Reading the interface of an antibody Fv against ribosomal protein uS17

The starting design is an antibody Fv set against loops and neighboring strands of uS17, a protein of the bacterial small ribosomal subunit. Nothing here has been made or assayed; all structures and binding outcomes are computed.

Target: MKREKVGRVVSDRMAKTIVVEVERRQRHPLYRKFVNKRSKFHAHDEANRAVIGDLVKIEETRPLSRKKHWKLVEILKQAEA

Starting design: VH: QVQLKQSGAELMKPGASVKISCKATGYTFTRYQIEWVKQRPGHGLEWIGEISPLIGYINYNEKFKGKATLTADTSSNTAYMQLSSLTSEDSAVYYCARNRPGGKRGRGSGAMAFWGQGTSVTVSS VL: DIQLTQSPASLSASVGETVTITCRASGNIDNYLAWYQQKQGKSPQLLVYNANNLADGVPSRFSGSGSGTQYSLKINSLQPEDFGNYYCQHWDNEPDTFGGGTKLELK

Predicted starting complex, target first:
């Protein structure tokens, strides 16, 4: 089963590559509340569709380059200008 | 035409803070990132970081975390950089720059096509 | 961090000559490289992006080439306005870094 993630595009500077920041709520080991963790993922964007600020869905794929193990599946919400 | 106009030269005492402005005209401010670059004689050019005004995302060079603070005001189309706890090592010319468009919808690139005129900061002893 | 090493650090040449400036990266930067010209007292100006694409308004006597870790800027038939400093820059990984610069002087 391929993993999916939803996050915001934080870098679009490279051709066919975006960086997506995914926020995940995580249970704090010492407290009874959740904390936010953020991770960055490089995703393939073949058609250069996404831009900074887009909310996107990415899917795990076989390595496409030295850092790029994800691909853009869908732009869920376009960044407003 | 795209223009980035920076605030004027600053003469500062050690330990003070300074805030440099970069006013953007000629394009939609929220569509592009603003880069900040430091230039000292003998040390070349150093990338400080970038700010994405639309989403408020800031990406710092680790070397400048704690030294530089980037902000943007979308109502005035102005980016700012604050330098804290100034020392003689902070004496430099500081530039803001906007990236070259890489595609539709303002997709970025790392090449800096438009530069401000530079702001000279001199930290006296 | 990826470091860029420019050579030569300085270069003297006459109007009409052809010169080449090199930029070597400490790791593969996949053509995410730009060249800038900076004249004394002025801001840098973009000449070449993505290793070999000429920026708008830049004369065709400028050209960029290279791949992987090794890149060059060539200036054919130097003009008086071409003297100044030249820098390479990459953005393959953060932080962006610049080369140390090449000063091109009139012989």
């Amino acid at each position: 089963m391929k993993r999916e993630k939803v996050g915001r595009v934080v870098s679009d500077r490279m051709a066919k590559t975006i960086v997506v920041e995914v926020e995940r709520r995580q249970r704090h080991p010492l407290y009874r509340k959740f904390v936010n963790k953020r991770s960055k993922f490089h995703a393939h964007d073949e058609a250069n569709r996404a831009v900074i600020g887009d909310l996107v869905k990415i899917e795990e794929t076989r390595p496409l380059s030295r850092k790029k193990h994800w691909k853009l599946v869908e732009i869920l919400k376009q960044a407003e200008a | 035409q795209v223009q980035l106009k920076q605030s004027g030269a600053e003469l500062m005492k050690p330990g003070a803070s300074v805030k440099i402005s970069c006013k953007a005209t000629g394009y939609t401010f929220t569509r592009y990132q603003i880069e900040w670059v430091k230039q000292r004689p003998g040390h070349g050019l150093e990338w400080i970081g970038e700010i994405s005004p639309l989403i408020g995302y800031i990406n710092y060079n680790e070397k400048f975390k704690g030294k530089a603070t980037l902000t943007a005001d979308t109502s005035s189309n102005t980016a700012y950089m604050q330098l804290s706890s100034l020392t003689s090592e902070d004496s430099a010319v500081y530039y803001c720059a906007r990236n070259r468009p890489g595609g539709k919808r303002g997709r970025g690139s790392g090449a800096m096509a438009f530069w401000g005129q530079g702001t000279s900061v001199t930290v006296s002893s | 961090d990826i470091q860029l090493t420019q050579s030569p650090a300085s270069l003297s040449a006459s109007v009409g000559e052809t010169v080449t400036i090199t930029c070597r990266a400490s790791g593969n930067i996949d053509n995410y490289l730009a060249w800038y010209q900076q004249k004394q007292g002025k801001s840098p100006q973009l000449l070449v992006y993505n290793a070999n694409n000429l920026a708008d308004g830049v004369p065709s006597r400028f050209s960029g080439s290279g791949s992987g870790t090794q890149y060059s800027l060539k200036i054919n038939s130097l003009q008086p306005e071409d003297f100044g400093n030249y820098y390479c820059q990459h953005w393959d990984n953060e932080p962006d870094t610049f080369g140390g610069g090449t000063k091109l002087e009139l012989k």

Numbering is sequential along each chain, with no antibody scheme applied. Binder residues are labeled heavy or light, and all others belong to the target.

In CDR-H3, heavy Arg107 hydrogen-bonds to the backbone of Asp12, Met14, Thr17 and Ala50 and forms a salt bridge with Asp45, while heavy Arg105 pairs with Asp54. Heavy Glu50 and light Asp96 both meet the positive charge of Arg13. In CDR-H2, heavy Tyr57 rests against Val10 and Lys40. Each candidate is built on the best design so far, the parent sequence.

1. Provided heavy Ser52Leu + heavy Ser109Thr are present, the predicted hold on the target loosens. Both serines only graze the target, whereas the leucine settles against Ile52 and the threonine hydrogen-bonds to the Arg13 backbone. These apparent gains do not explain the result.

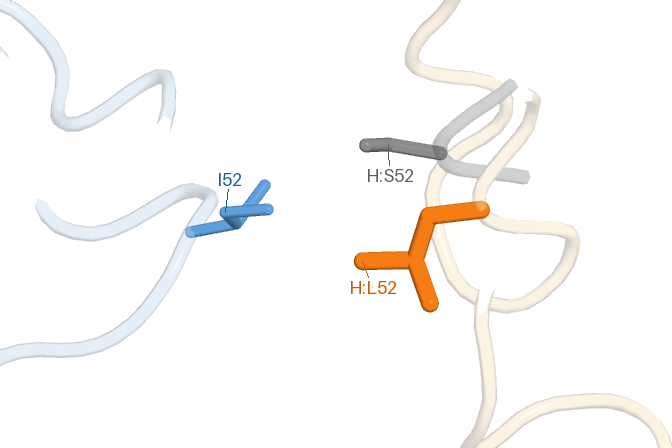
Heavy Ser52Leu beside target Ile52, with the old side chain gray, the new one orange and the target blue. The close-ups each come from a single predicted structure, whose polar contacts are dashed; the text follows the consensus of the predictions, so the two can differ.

2. Light Tyr32Leu + light Trp91Asp seems highly unfavorable to modelled binding. The original aromatics lightly brush Ala15 and Arg13/Met14, respectively, and the candidate cannot be placed reliably. The rings may help shape the binding surface.

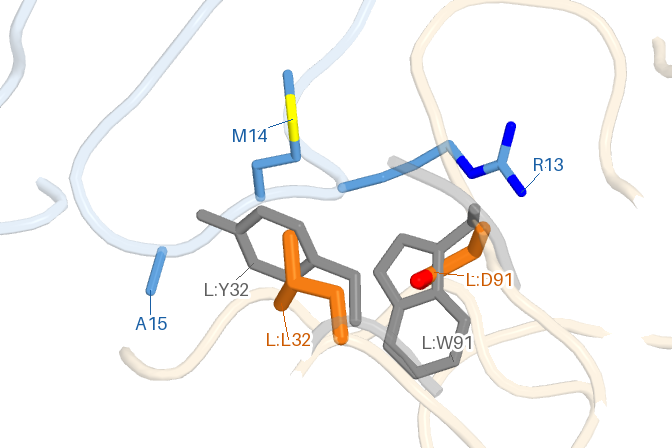
Light Tyr32Leu + light Trp91Asp overlaid on the earlier pose, near target Arg13, Met14 and Ala15.

3. For heavy Tyr57Phe + heavy Gly110Val, the computed outcome is strongly negative, and no dependable pose emerges. Phenylalanine removes a hydroxyl from the ring lying against Val10 and Lys40, while valine adds bulk and restricts the CDR-H3 backbone near Arg13. Either could be responsible.

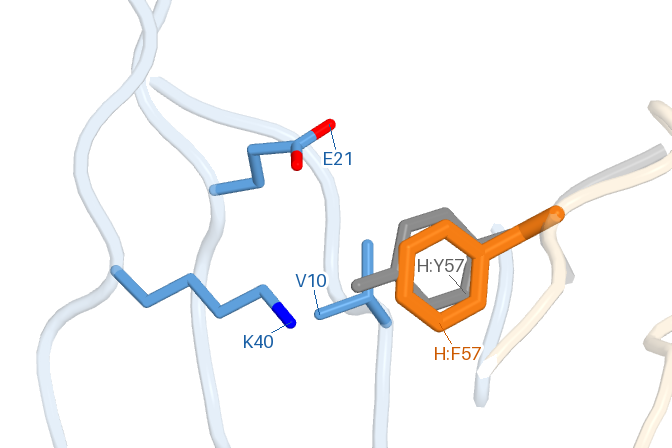
Heavy Tyr57Phe overlaid on the earlier pose, near target Val10, Glu21 and Lys40.

4. With heavy Tyr57Ala + heavy Ser109Tyr, predicted association is heavily disfavored relative to the parent sequence. The pose is again uncertain. Removing the ring that covers Val10 and Lys40 could hurt, as could crowding a new one in near Arg13.

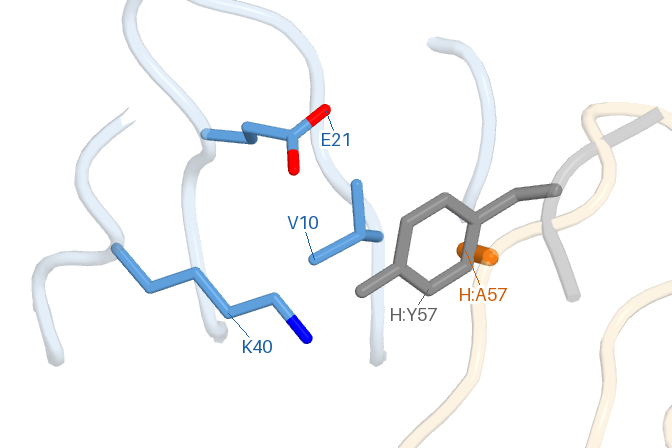
Heavy Tyr57Ala with target Val10, Glu21 and Lys40.

5. The heavy Arg107Tyr + light Asn93Asp candidate is expected to bind less avidly. The pose shifts, and tyrosine merely skims Asp12, giving up the arginine's backbone bonds and its Asp45 salt bridge. Light position 93, previously free, now pairs with Lys67, which apparently does not compensate.

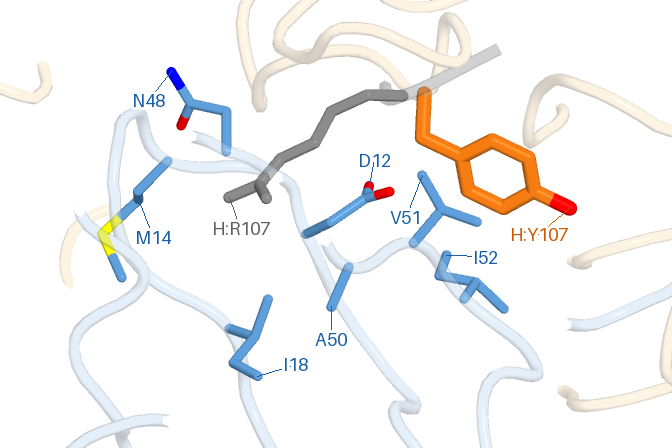
Heavy Arg107Tyr among target residues including Asp12, Met14, Asn48 and Ala50.

6. With heavy Arg105Tyr + light Asn28Pro, the modelled grip loosens, and the placement becomes unreliable. The arginine lies along Val51 and Gln78, bonds to the Arg49 backbone and pairs with Asp54, a salt bridge tyrosine cannot make. Light Asn28 has no lasting contact, but proline could distort CDR-L1.

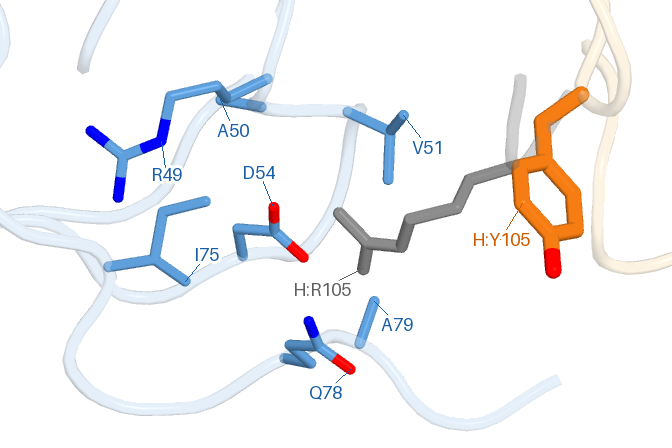
Heavy Arg105Tyr overlaid on the earlier pose, near target Arg49, Val51, Asp54 and Gln78.

7. Heavy Ile58Val + heavy Gly108Ser appears favorable to predicted binding. Heavy position 58 stays out of contact. Where glycine offers Asp12 only a backbone bond, serine brings a hydroxyl suited to an aspartate and nestles against Asp12 and Arg13. Light Trp91 also gains contact with Met14, and light Asn93 with Thr17. The serine is the likelier contributor, though it is not tested alone. Both replacements enter the parent sequence.

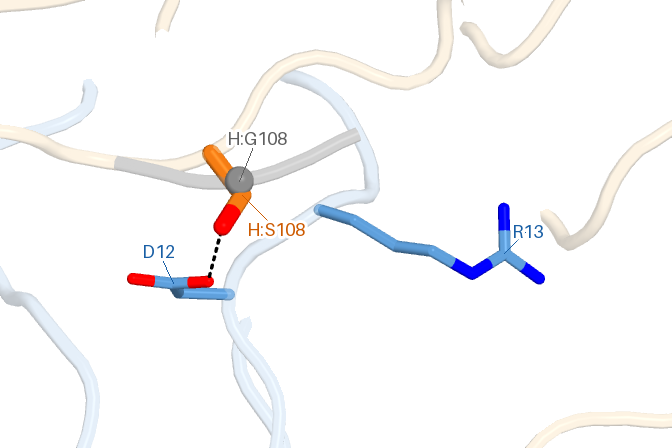
Heavy Gly108Ser with target Asp12 and Arg13.

8. The computed outcome for heavy Asn99Glu + heavy Arg105Leu is negative. Glutamate keeps the asparagine's contact with Arg13 but puts a negative charge near Asp12. Leucine loses the Asp54 salt bridge and finds no stable partner. Both repulsion and lost attraction are plausible causes.

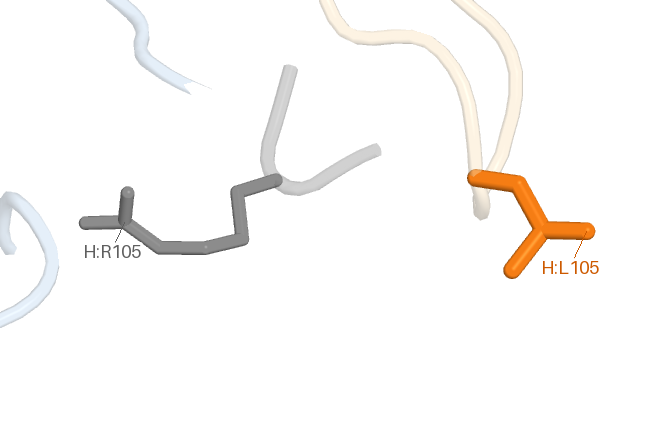
Heavy Arg105Leu, with the old binder overlaid on the new pose and no target residue close enough to draw.

9. For heavy Ile55Phe + heavy Arg105Ser, association is disfavored in the prediction. Phenylalanine stays on Val10, trading Glu21 for Ile52 and Gly53. The short, neutral serine only brushes Asn48, Arg49 and Val51, so Asp54 again loses its partner.

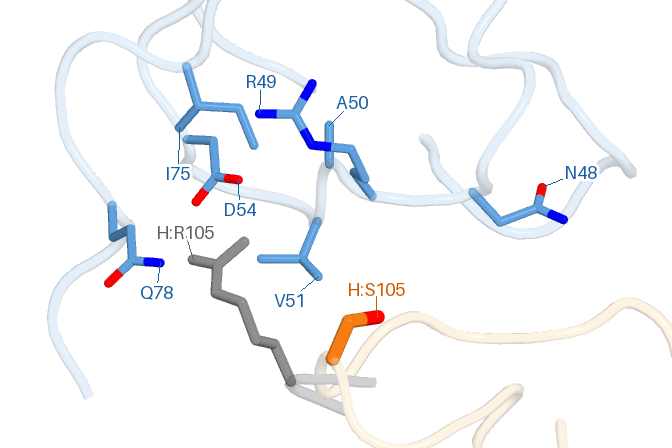
Heavy Arg105Ser near target Asn48, Arg49, Val51 and Asp54.

10. Heavy Arg107His + light Asn93Ser should bind less avidly, going by the model. Histidine bonds to the backbone of Asp12, Asn48 and Ala50 but lets go of Met14, Thr17 and Asp45, as might happen with a shorter, mostly neutral side chain. The light serine gives up hydrogen bonds to Ala15, Thr17 and Lys68 and just grazes Met14.

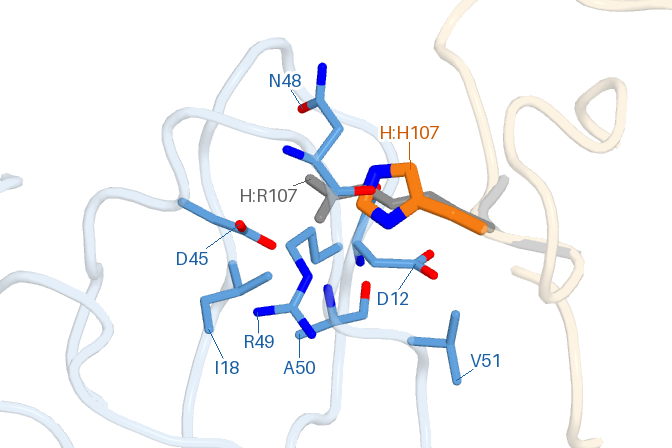
Heavy Arg107His with target residues including Asp12, Asp45, Asn48 and Ala50.

11. Once heavy Tyr57Ala + heavy Ser108Thr are in place, the predicted hold weakens. In this parent sequence the tyrosine spans Val10, Ser11, Val19 and Lys40, while alanine reaches only Val10. Threonine still hydrogen-bonds to Asp12, though it sits less snugly. The missing ring is the more obvious suspect.

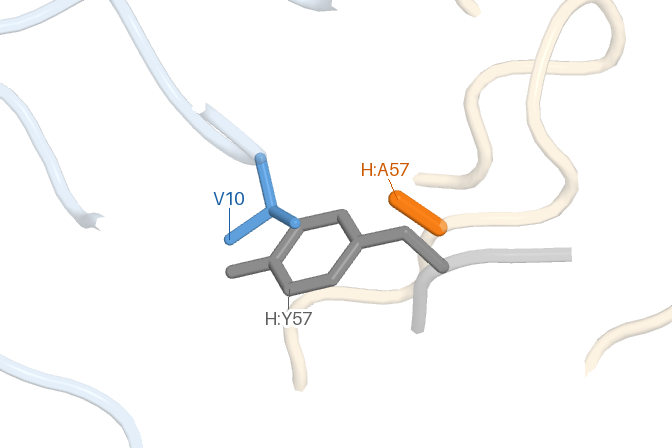
Heavy Tyr57Ala beside target Val10, with the old binder overlaid on the new pose.

12. Heavy Tyr57Phe + light Asp92Ser seems about neutral for computed binding, and the parent sequence stays. Phenylalanine covers the same patch as tyrosine, suggesting the ring matters more than its hydroxyl. Light position 92 loses its Lys16 salt bridge, while light Glu94 gains one with Lys67. This casts suspicion on heavy Gly110Val in candidate 3, although the backgrounds differ.

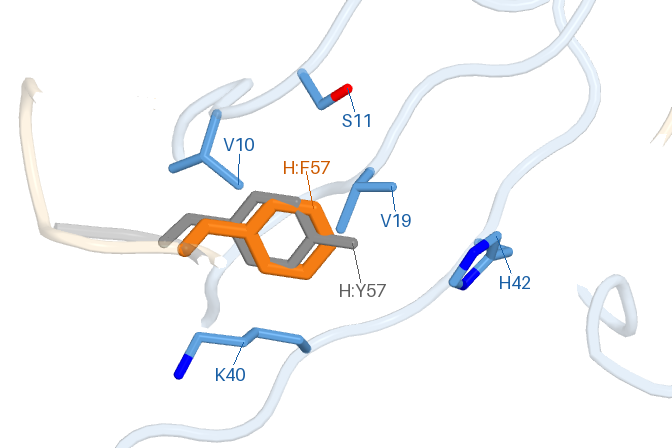
Heavy Tyr57Phe against target Val10, Ser11, Val19 and Lys40.

13. For heavy Gln33His + light Asn93Ser, the computed outcome is positive, and both replacements carry forward. Histidine keeps the glutamine's Ser11 hydrogen bond and Arg13 contact but drops its bonds to Asp12. The light serine again only grazes Met14, while heavy Trp47 meets Arg13 and light Glu94 meets Met14. These contacts do not readily explain the gain. Since candidate 10 shares the serine, its decline more likely stems from heavy Arg107His.

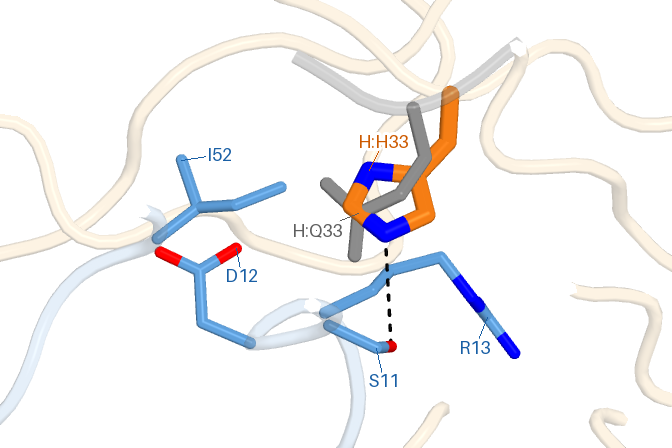
Heavy Gln33His with target Ser11, Asp12, Arg13 and Ile52.

14. With heavy Tyr57Trp + light Tyr32Lys, modelled association is strongly disfavored. Tryptophan keeps the contacts with Ser11, Val19 and Lys40. The lysine retains Ala15 but loses the light tyrosine's contact with Lys16 and hydrogen bond to Asn48. A positive charge near Lys16 may be unwelcome, though the bulkier tryptophan cannot be cleared.

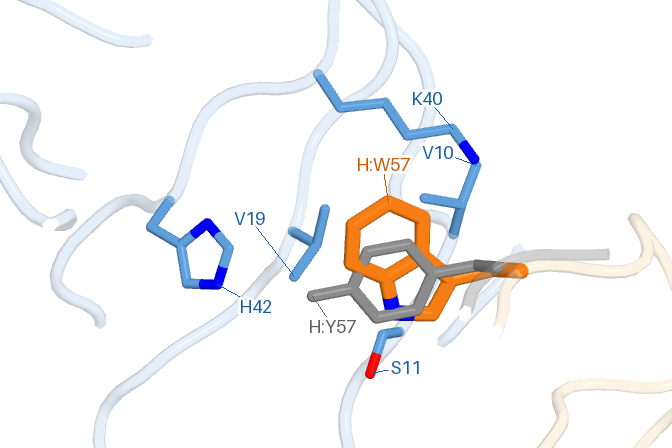
Heavy Tyr57Trp with target residues including Ser11, Val19 and Lys40.

15. The heavy Ser52Asp + heavy Arg107Lys candidate is predicted to bind much less avidly. Aspartate loses the serine's bond to the Val10 backbone and brings charge near nonpolar Val10 and Ile52. Lysine keeps a bond to the Asp12 backbone but loses Met14, Thr17, Ala50 and Asp45. Charge alone seems a poor substitute for arginine's broad hydrogen-bonding head.

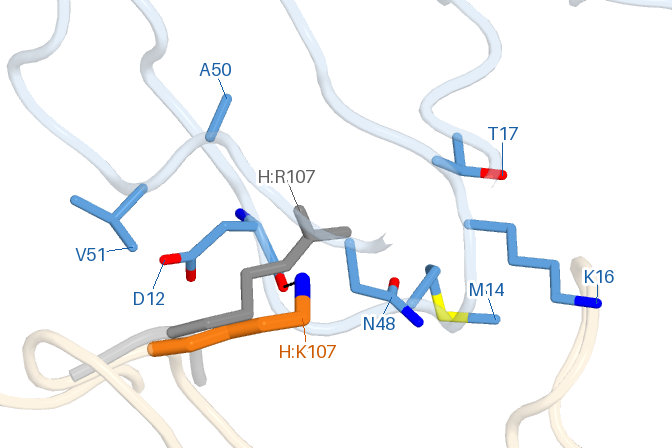
Heavy Arg107Lys among target residues including Asp12, Met14, Thr17 and Ala50.

16. Given heavy Asn59Tyr + light Tyr32His, the expected hold loosens sharply. Heavy position 59 goes from skimming Lys67 to leaning on Lys40, and nearby heavy Tyr57 trades Ser11 and Val19 for Glu21. The light histidine loses Lys16 and Asn48 and hardly reaches Ala15. Either disturbance could account for the drop.

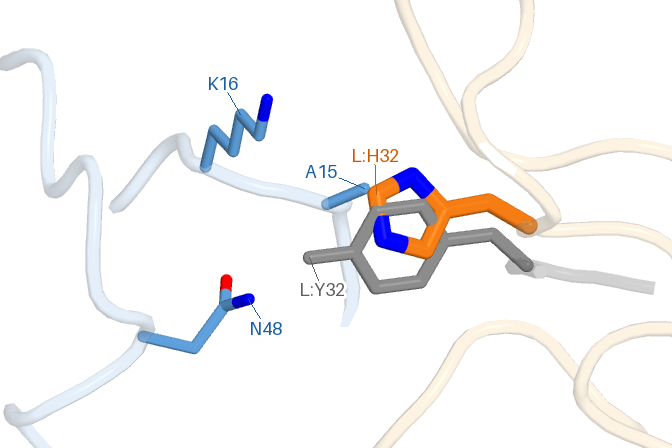
Light Tyr32His near target Ala15, Lys16 and Asn48.

17. Heavy Tyr57Ala + heavy Arg105Asn looks very unfavorable to predicted binding. Alanine leaves the Ser11, Val19 and Lys40 patch altogether. Asparagine bonds to the backbone of Asn48 and Arg49 but no longer engages Val51, Gln78 or Asp54. The candidate thus appears to weaken separate anchors at once.

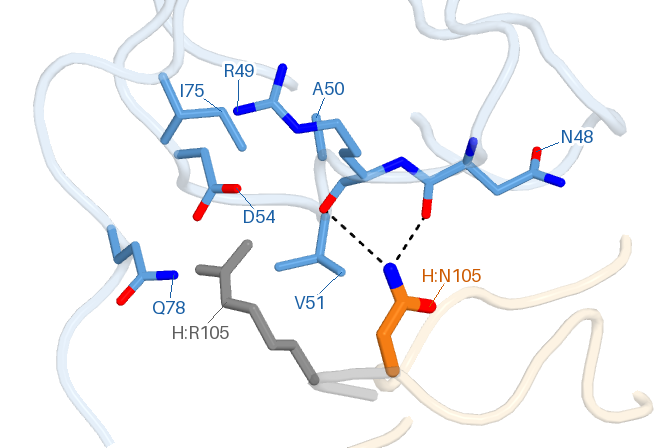
Heavy Arg105Asn near target Asn48, Arg49, Val51 and Asp54.

18. For heavy Gly103Val + light Pro95Phe, the computed outcome is positive, and both are kept. Neither original residue has a stable contact, and the valine gains none. The pose shifts, and light Phe95 bonds to Arg13 through its backbone, while heavy His33 moves from Arg13 to Val10 and Ile52. Exchanging proline and glycine changes what a backbone can do, so loop reshaping is a plausible reason, without either replacement earning sole credit.

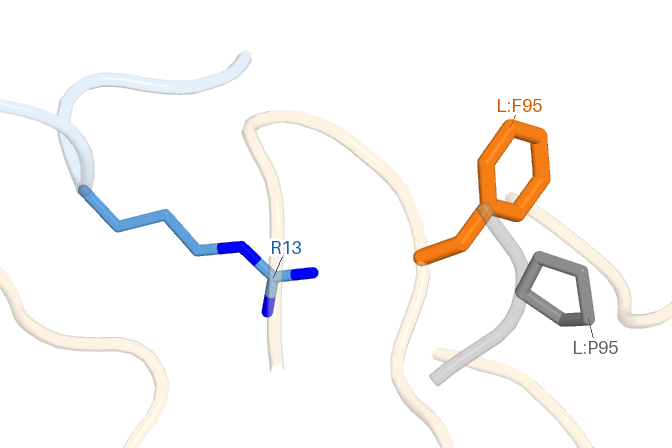
Light Pro95Phe beside target Arg13, with the old binder overlaid on the new pose.

Candidate 18 is the best overall, carrying heavy Gln33His + Ile58Val + Gly103Val + Gly108Ser and light Asn93Ser + Pro95Phe. Its predicted binding is far better than the starting design's, with moderate confidence in the interface.

Final design: VH: QVQLKQSGAELMKPGASVKISCKATGYTFTRYHIEWVKQRPGHGLEWIGEISPLIGYVNYNEKFKGKATLTADTSSNTAYMQLSSLTSEDSAVYYCARNRPGVKRGRSSGAMAFWGQGTSVTVSS VL: DIQLTQSPASLSASVGETVTITCRASGNIDNYLAWYQQKQGKSPQLLVYNANNLADGVPSRFSGSGSGTQYSLKINSLQPEDFGNYYCQHWDSEFDTFGGGTKLELK

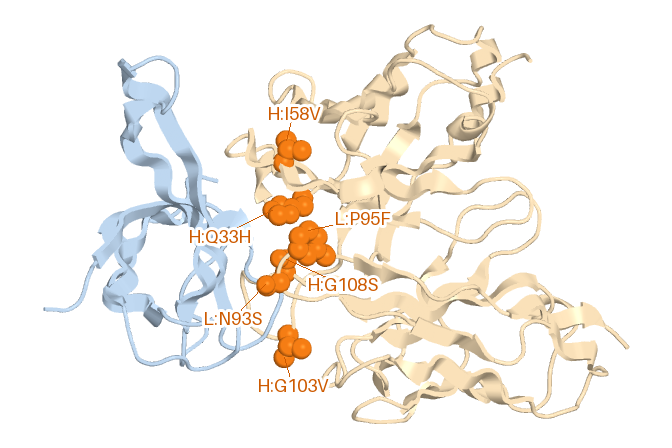
The final complex, with the target pale blue, the binder pale orange and side chains that differ from the start as orange spheres.

The predictions favor a binder built around the target's Asp12 to Met14 loop. Arg13 takes acidic partners at heavy Glu35, heavy Glu50 and light Asp96, along with hydrogen bonds from CDR-L3. Asp12 suits a small hydroxyl at heavy 108, and arginine at heavy 107 ties the loop backbone to Asp45, Asn48 and Ala50. The Val10 and Lys40 patch favors tyrosine or phenylalanine at heavy 57, with heavy His33 and heavy Ile55 also meeting Val10. On the light chain, Tyr32 and Trp91 supply rings beside Met14 and Arg13, while Ser93 and Glu94 reach His42.

Since replacements come in pairs, the cautions are inferences. The predictions argue against replacing heavy Arg107 or light Tyr32, cutting heavy 57 down to alanine, enlarging heavy Ser52, or adding an acid near Asp12. Every candidate that replaces heavy Arg105 also fares worse, although that arginine is not among the contacts in the final, shifted pose.